Mutations in a minibinder against a PTS EIIA type-1 domain-containing protein

The target was a PTS EIIA type-1 domain-containing protein from Erysipelotrichaceae.

Target sequence: MFFKKKVKVEAKKGIVTVAKGSLKPITEVEDQVFASKAMGDGYAVAPTEGTICAPASGTIGSIFPTKHAITMVANDGKEIMVHMGIDTVNLKGEGFTSKVKEGQKVVAGEPIALMDLQAIAPKVPSTDVMVIFLNLDGQSVEVKTGPCELAEEDRINVA

Starting binder sequence: QELPFFMSYRFILEFLQVIKQFVENNPPPEDKEELKRVLRREFKKFVRENFEGVSEKEIREAFEFQYFIFFLAYRRQVRLLRLRRRRQ

In silico complex, binder last:
Amino acid sequence: MFFKKKVKVEAKKGIVTVAKGSLKPITEVEDQVFASKAMGDGYAVAPTEGTICAPASGTIGSIFPTKHAITMVANDGKEIMVHMGIDTVNLKGEGFTSKVKEGQKVVAGEPIALMDLQAIAPKVPSTDVMVIFLNLDGQSVEVKTGPCELAEEDRINVA
Amino acid sequence: QELPFFMSYRFILEFLQVIKQFVENNPPPEDKEELKRVLRREFKKFVRENFEGVSEKEIREAFEFQYFIFFLAYRRQVRLLRLRRRRQ
Repeated sequence: MFFKKKVKVEAKKGIVTVAKGSLKPITEVEDQVFASKAMGDGYAVAPTEGTICAPASGTIGSIFPTKHAITMVANDGKEIMVHMGIDTVNLKGEGFTSKVKEGQKVVAGEPIALMDLQAIAPKVPSTDVMVIFLNLDGQSVEVKTGPCELAEEDRINVA
Repeated sequence: QELPFFMSYRFILEFLQVIKQFVENNPPPEDKEELKRVLRREFKKFVRENFEGVSEKEIREAFEFQYFIFFLAYRRQVRLLRLRRRRQ
């Protein structure tokens, strides 16, 4: 009779939201270095929960010594920075837990960090999680704004 | 939780323009270690040109905290320059 090897759950395709919260364009964050797109186009989530996931399937590059930012290379070659919060480098690692290691392969939506929002929020101007595309070539980022779940598909389009 | 006055977003944006101009006017450094030395030198020069009374220690610490941002900005400018040249 029909044999079917157990089908693994398919990895989410494309770019997903990195946190549960309120999704918005990068231009709306409270840091003009990022809002001006000086580091690249992107999106942001104002998180309501502290679990942060990989925005795409790929390989983890660098984890900043202060653990507030993680870079990765997506399978399609996009270079991505996930920067957790504004001015959070000054926390010197307090409130951040990495769930991954440099060189680790990840799938979109896989947890990569935890933010202790209660500890972090009173110490910084914003806990917005920013996703910056470091190497786009003539493309821009379109965002379907509003409430989002963790790892939600079809909200971010890079074209 | 205040950043040092020279680490404001406006100051960082101005230094990112220094990086852009450096990429446009200079050959790429030979390796990542030389790139870091160049960025440190240019950052120190930029701080000295814009502020008085900033100690060497303050400059060094500020640079180390921001180095990964400056490095990524440098790489982005190199990529953008290469794209412009390919279209010409």

All structures and effects on binding were computed, not measured, and reflect how a predictive model judged each interface.

1. Phe65Leu, in binder helix 3, was predicted to be strongly beneficial. The phenylalanine had packed against target Val89 and Lys92, whereas leucine touched only Val89. The contacts alone did not explain the gain, although a smaller aliphatic side chain may have fitted this site more easily. The variant became the parent.

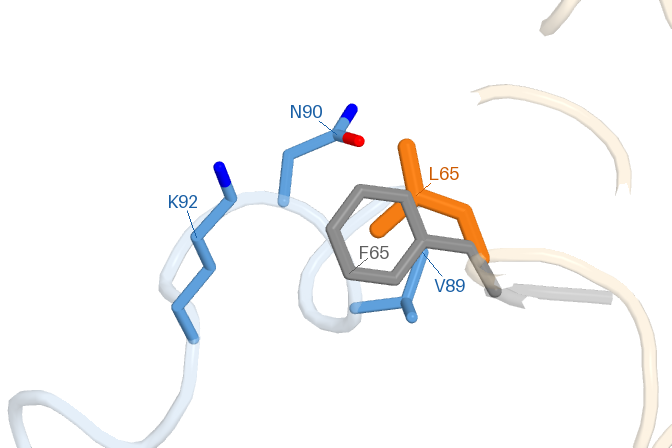
Phe65Leu beside target Val89, Asn90 and Lys92, with the old side chain gray, the new one orange and target residues blue. In every panel, a dashed line is a polar contact in that particular model; only those that persist from model to model count as bonds in the text.

2. Leu72Met+Arg76Glu ranked far lower than the parent and was discarded. In helix 3, Leu72 had rested on target Phe64, Thr71 and Leu134, while Arg76 had hydrogen-bonded to the backbone of target Ala38 and lain against Met39. The variant could not be placed reliably on the target. Glutamate cannot donate such a bond, a plausible cause, but the mutations were not tested separately.

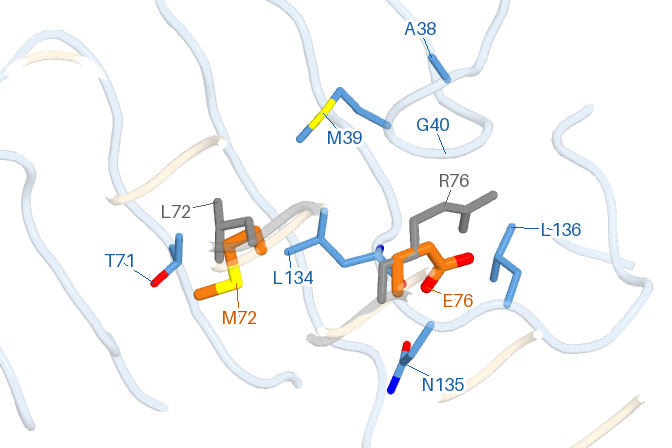
Leu72Met+Arg76Glu near target Ala38, Met39, Thr71 and Leu134.

3. Met7Tyr+Leu72Tyr+Arg76Phe+Arg79Thr was predicted to diminish binding sharply and was not kept. Binder Met7, in a loop, had only grazed target Asn90, but the helix 3 mutations replaced the packing leucine, the backbone-bonding Arg76 and the Arg79 side chain that formed a salt bridge with target Glu79. No dependable binding mode emerged, so the loss could not be traced to any one mutation.

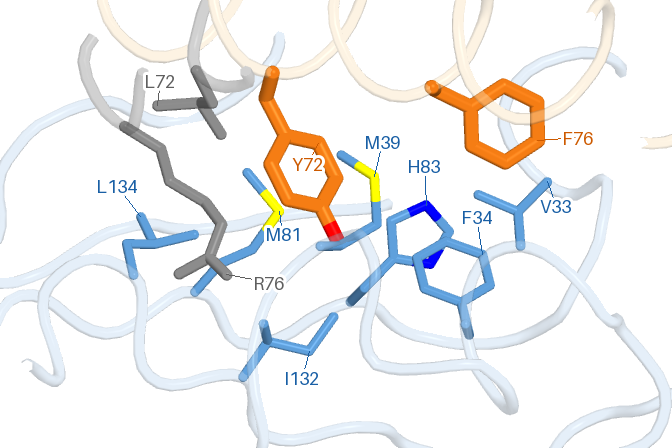
Leu72Tyr and Arg76Phe near target Phe34, Met39, Met81 and Leu134.

4. Tyr9Gly+Arg87His came out ahead in the prediction and became the parent. Tyr9, in binder helix 1, had packed on target Asp31 and Gln32, whereas glycine merely brushed Asp31 and Val33. Near the end of helix 3, His87 lost the arginine's faint contact with target Asp137. Elsewhere, binder Leu65 gained packing on target Lys92. Removing the ring may have let the binder settle differently, but neither mutation could be credited individually.

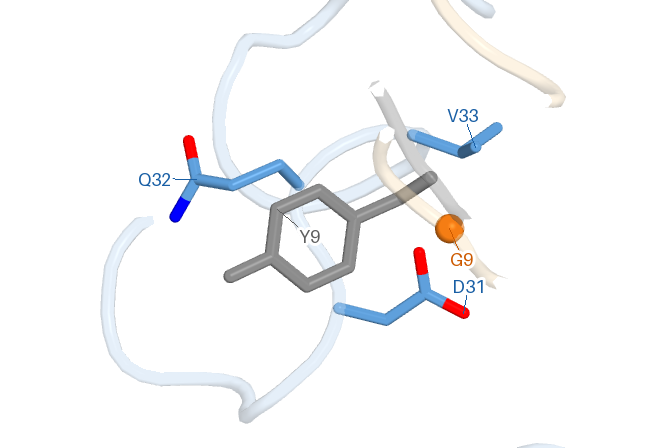
Tyr9Gly beside target Asp31, Gln32 and Val33.

5. Phe68Asp+Leu72Ile was predicted to be neutral, and the parent was retained. In helix 3, Asp68 kept the phenylalanine's contact with target Phe64 but not with Pro65. Ile72 preserved packing on target Phe64 and Leu134 and also reached Met39, suggesting that this hydrophobic patch accepted either isomer.

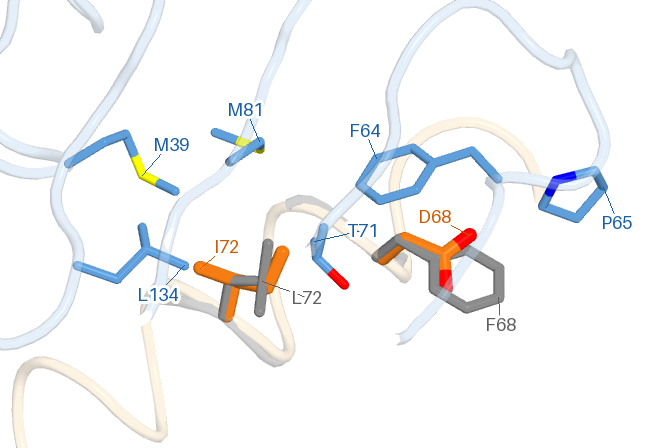
Phe68Asp+Leu72Ile near target Met39, Phe64, Pro65 and Leu134.

6. For Leu13Asp+Phe68Leu+Leu72Val+Arg76Lys, the predicted effect was severely deleterious, and the parent stood. Leu13, in helix 1, had packed on target Gln32 and Val33, but aspartate scarcely reached Val33. Binder Leu68 lost target Pro65, Val72 exchanged target Phe64 for Met39, and Leu65 lost its hold on target Val89 and Lys92. Lys76 lay against target Ala38 and Met39 without the backbone hydrogen bond, hinting that positive charge alone could not substitute for arginine, although the other mutations may have contributed.

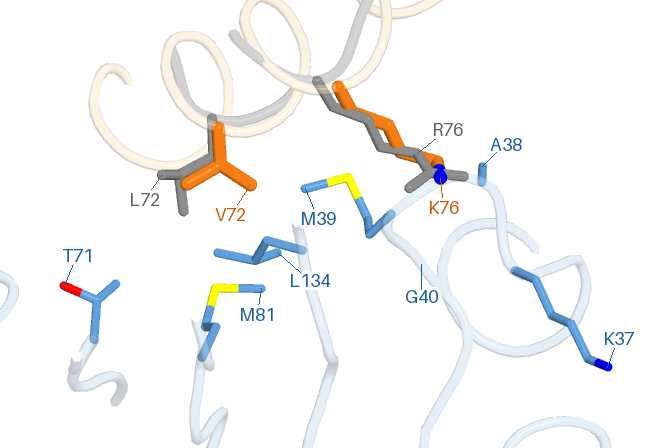
Leu72Val and Arg76Lys near target Ala38, Met39, Met81 and Leu134.

7. Ile69Tyr ranked lower and was dropped. The helix 3 isoleucine had packed on target Met39, Phe64 and Met81. Tyrosine kept Phe64, packed on target His83 and Val89, and hydrogen-bonded to target His68 and His83, but left both methionines; binder Leu65 also lost target Lys92. The new polar bonds apparently did not compensate for the lost aliphatic packing or for the ring's added bulk.

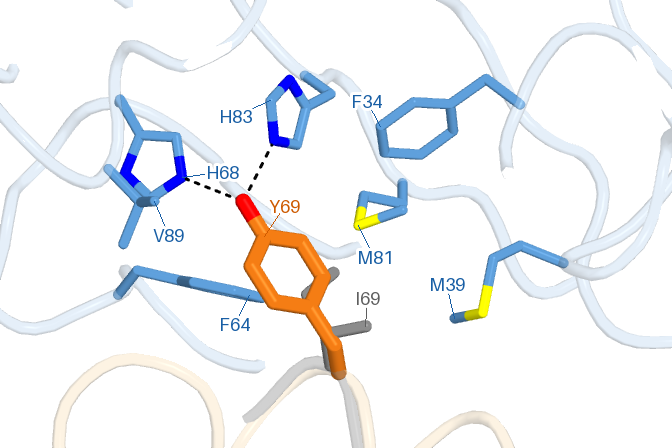
Ile69Tyr among target Met39, Phe64, His68, Met81, His83 and Val89.

8. Leu13Tyr left the ranking essentially unchanged and was not adopted. Tyrosine retained the leucine's packing on target Gln32 and Val33 and extended to Ser36 and Ala38. This helix 1 position evidently had room for a ring, but wider contact brought no predicted advantage.

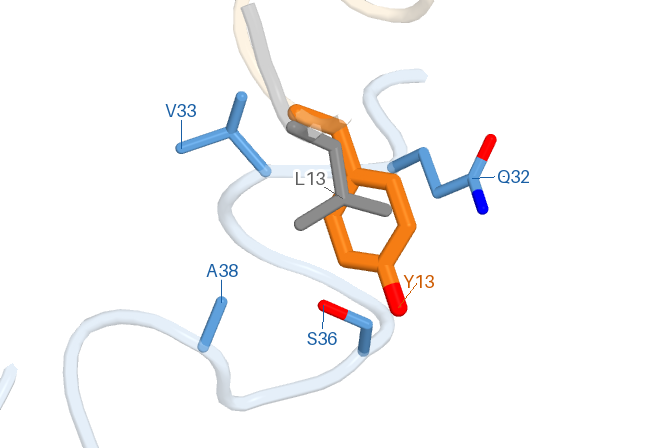
Leu13Tyr beside target Gln32, Val33, Ser36 and Ala38.

9. Leu65Gly+Ala73Gly came out behind in the prediction and was set aside. Binder Leu65 had packed on target Val89 and Lys92, and Ala73 on target Met39; the glycines kept only marginal contact with Val89 and Met39, respectively. Binder Ile69 also lost target Phe64. Reduced hydrophobic contact was a likely cause, and glycine's poor helix propensity may have weakened helix 3.

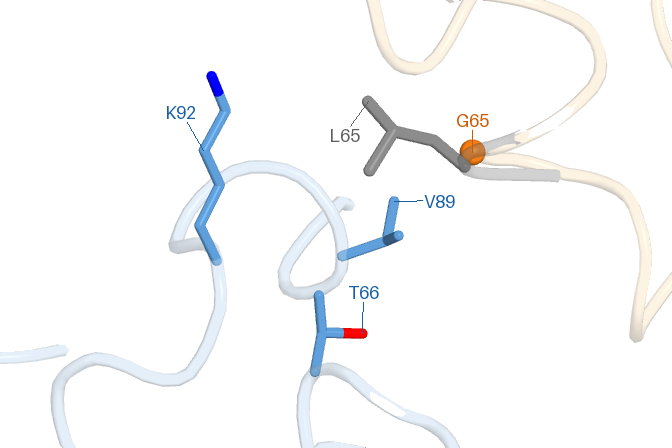
Leu65Gly beside target Thr66, Val89 and Lys92.

10. Phe68Asp alone was predicted to be neutral, so the parent stayed. Aspartate again touched target Phe64 without reaching Pro65, and binder Leu65 lost its contact with target Lys92. The aromatic ring at binder position 68 thus appeared dispensable despite its hydrophobic neighbours.

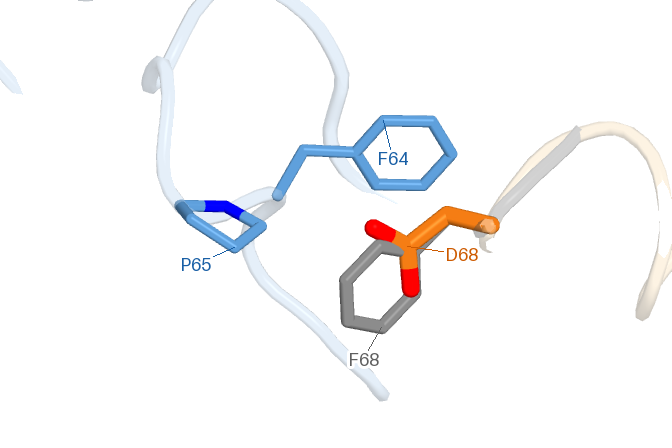
Phe68Asp beside target Phe64 and Pro65.

11. Leu3Trp+Leu13Asn+Phe68Val+Ala73Trp was predicted to diminish binding and was not carried forward. Trp3, in the binder's N-terminal loop, added target Lys92 to its Asn90 contact, and Trp73 added target Ala38 to Met39. Binder Leu16 gained target Val33, while Arg76 gained packing on target Ala38 and a hydrogen bond to the Leu134 backbone. However, Asn13 lost target Gln32, Val68 lost Pro65, and the unmutated Ile12 and Ile69 lost Val33 and Met39, respectively. The tryptophans or the polar asparagine may have disturbed the existing hydrophobic fit.

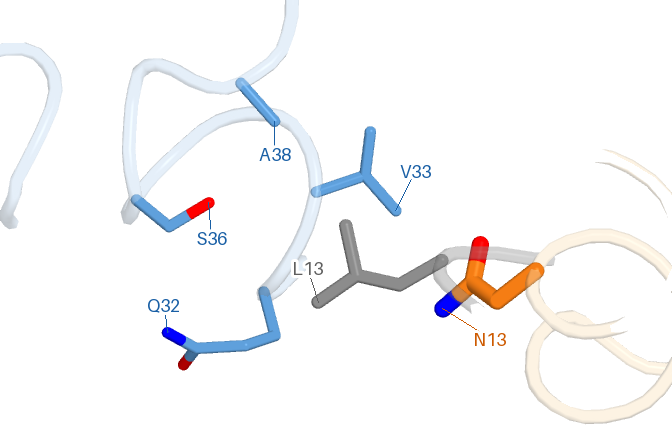
Leu13Asn beside target Gln32, Val33, Ser36 and Ala38.

12. His87Arg, a reversion, ranked level with the parent, which was retained. Histidine had made no persistent target contact, whereas arginine formed a salt bridge with target Asp137. A charge pair at the helix end may have been too exposed to matter. The result indirectly pointed to Tyr9Gly as the more influential mutation in variant 4.

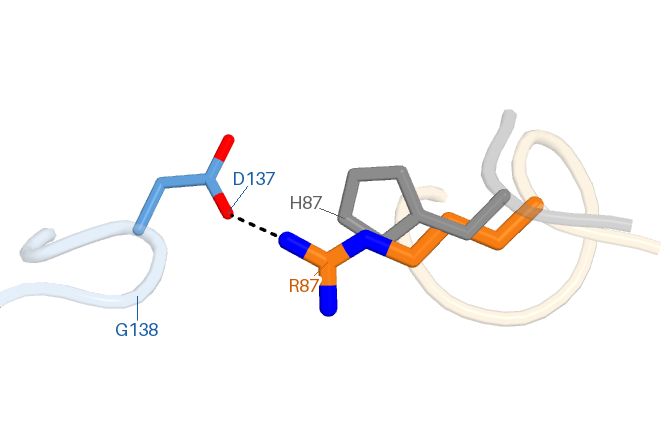
His87Arg beside target Asp137 and Gly138.

13. Gly9Ala+Leu13Tyr+Phe68Ile+Arg79Trp had no clear predicted effect and was not adopted. Binder Ala9 packed on target Asp31, Tyr13 added target Ala38, and Ile68 kept Phe64 but lost Pro65. Trp79 gave up the salt bridge to target Glu79, stayed against Asn135 and hydrogen-bonded to the backbone of Asn135 and Leu136. Binder Leu16 gained target Met39, and Arg76 bonded to the target Leu134 backbone. The salt bridge therefore seemed replaceable, at least alongside these new contacts.

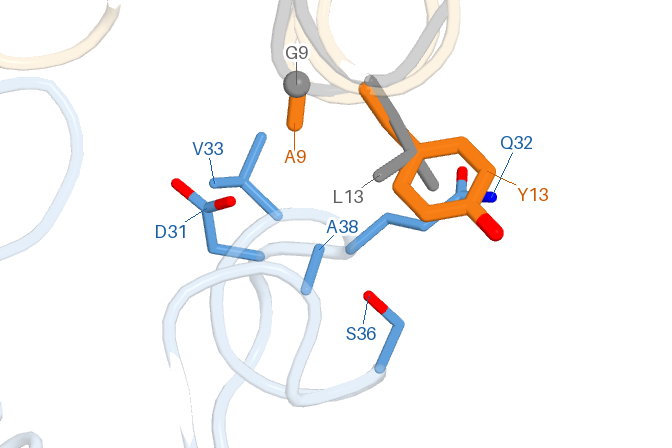
Gly9Ala and Leu13Tyr near target Asp31, Gln32, Val33 and Ala38.

14. Arg76Met+Arg79Leu fell far behind in the prediction and was discarded. Neither hydrophobic side chain could reproduce the Arg76 hydrogen bond to target Ala38 or the Arg79 salt bridge to target Glu79, and the binder's placement became uncertain. Because variant 13 had tolerated replacement of Arg79, loss of Arg76 was the likelier cause.

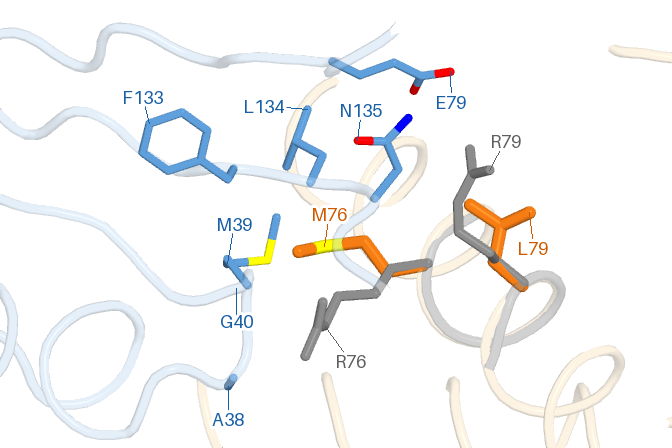
Arg76Met+Arg79Leu, laid onto the parent's pose, near target Ala38, Met39, Glu79 and Asn135.

15. Leu16Ile+Arg48Leu+Phe68Asp+Ile69Leu was predicted to boost binding and became the parent. Ile16, in helix 1, skimmed target Val33, Ala38 and Met39 as leucine had, and position 48, in helix 2, made no lasting target contact before or after. Asp68 kept only target Phe64, while Leu69 kept target Met39 but lost Phe64 and Met81. Binder Arg76 gained a hydrogen bond to the target Leu134 backbone. That bond may have helped, but it had also appeared in variants 11 and 13 without improvement. Phe68Asp had been neutral alone, and the source of the gain remained unresolved.

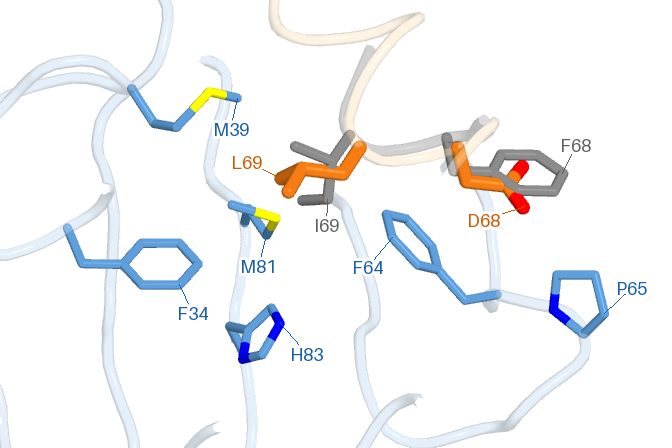
Phe68Asp and Ile69Leu near target Met39, Phe64, Pro65 and Met81.

Variant 15 was the best design overall and ranked far above the start, with a confidently predicted interface. It carried Tyr9Gly+Leu16Ile+Arg48Leu+Phe65Leu+Phe68Asp+Ile69Leu+Arg87His.

Final binder sequence: QELPFFMSGRFILEFIQVIKQFVENNPPPEDKEELKRVLRREFKKFVLENFEGVSEKEIREAFELQYDLFFLAYRRQVRLLRLRRRHQ

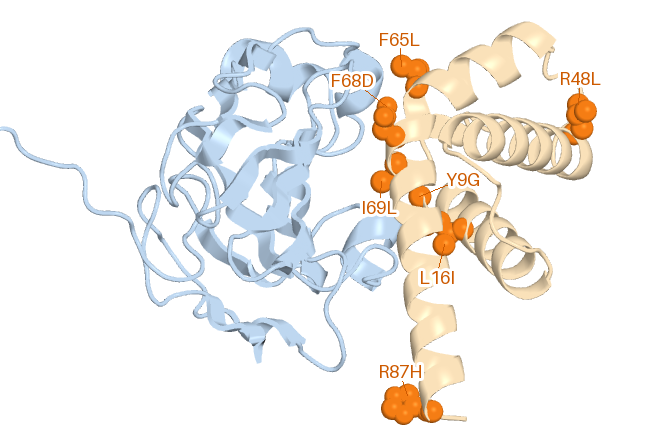
The final complex, with the target pale blue, the binder pale orange and side chains that differ from the start shown as orange spheres.

Overall, the predictions favored a binder whose helix 3 presented moderately sized aliphatic side chains: leucine at 65 against target Val89 and Lys92, leucine or isoleucine at 69 against target Met39, and either isomer at 72 against target Phe64 and Leu134, with a small alanine at 73 beside Met39. They also favored arginine at 76, hydrogen-bonded to the backbone of target Ala38 and Leu134. Every variant lacking it ranked far lower, although each carried other mutations. On helix 1, the preferred arrangement was Ile12 and a leucine or tyrosine at 13 against target Val33, with a small residue at 9. Binder position 68 was permissive, and the salt bridges from positions 79 and 87 appeared optional. The predictions argued against phenylalanine at 65 and tyrosine at 69 and, on evidence from combined mutations only, against small polar residues at 13, glycine at 65, and glycine or tryptophan at 73.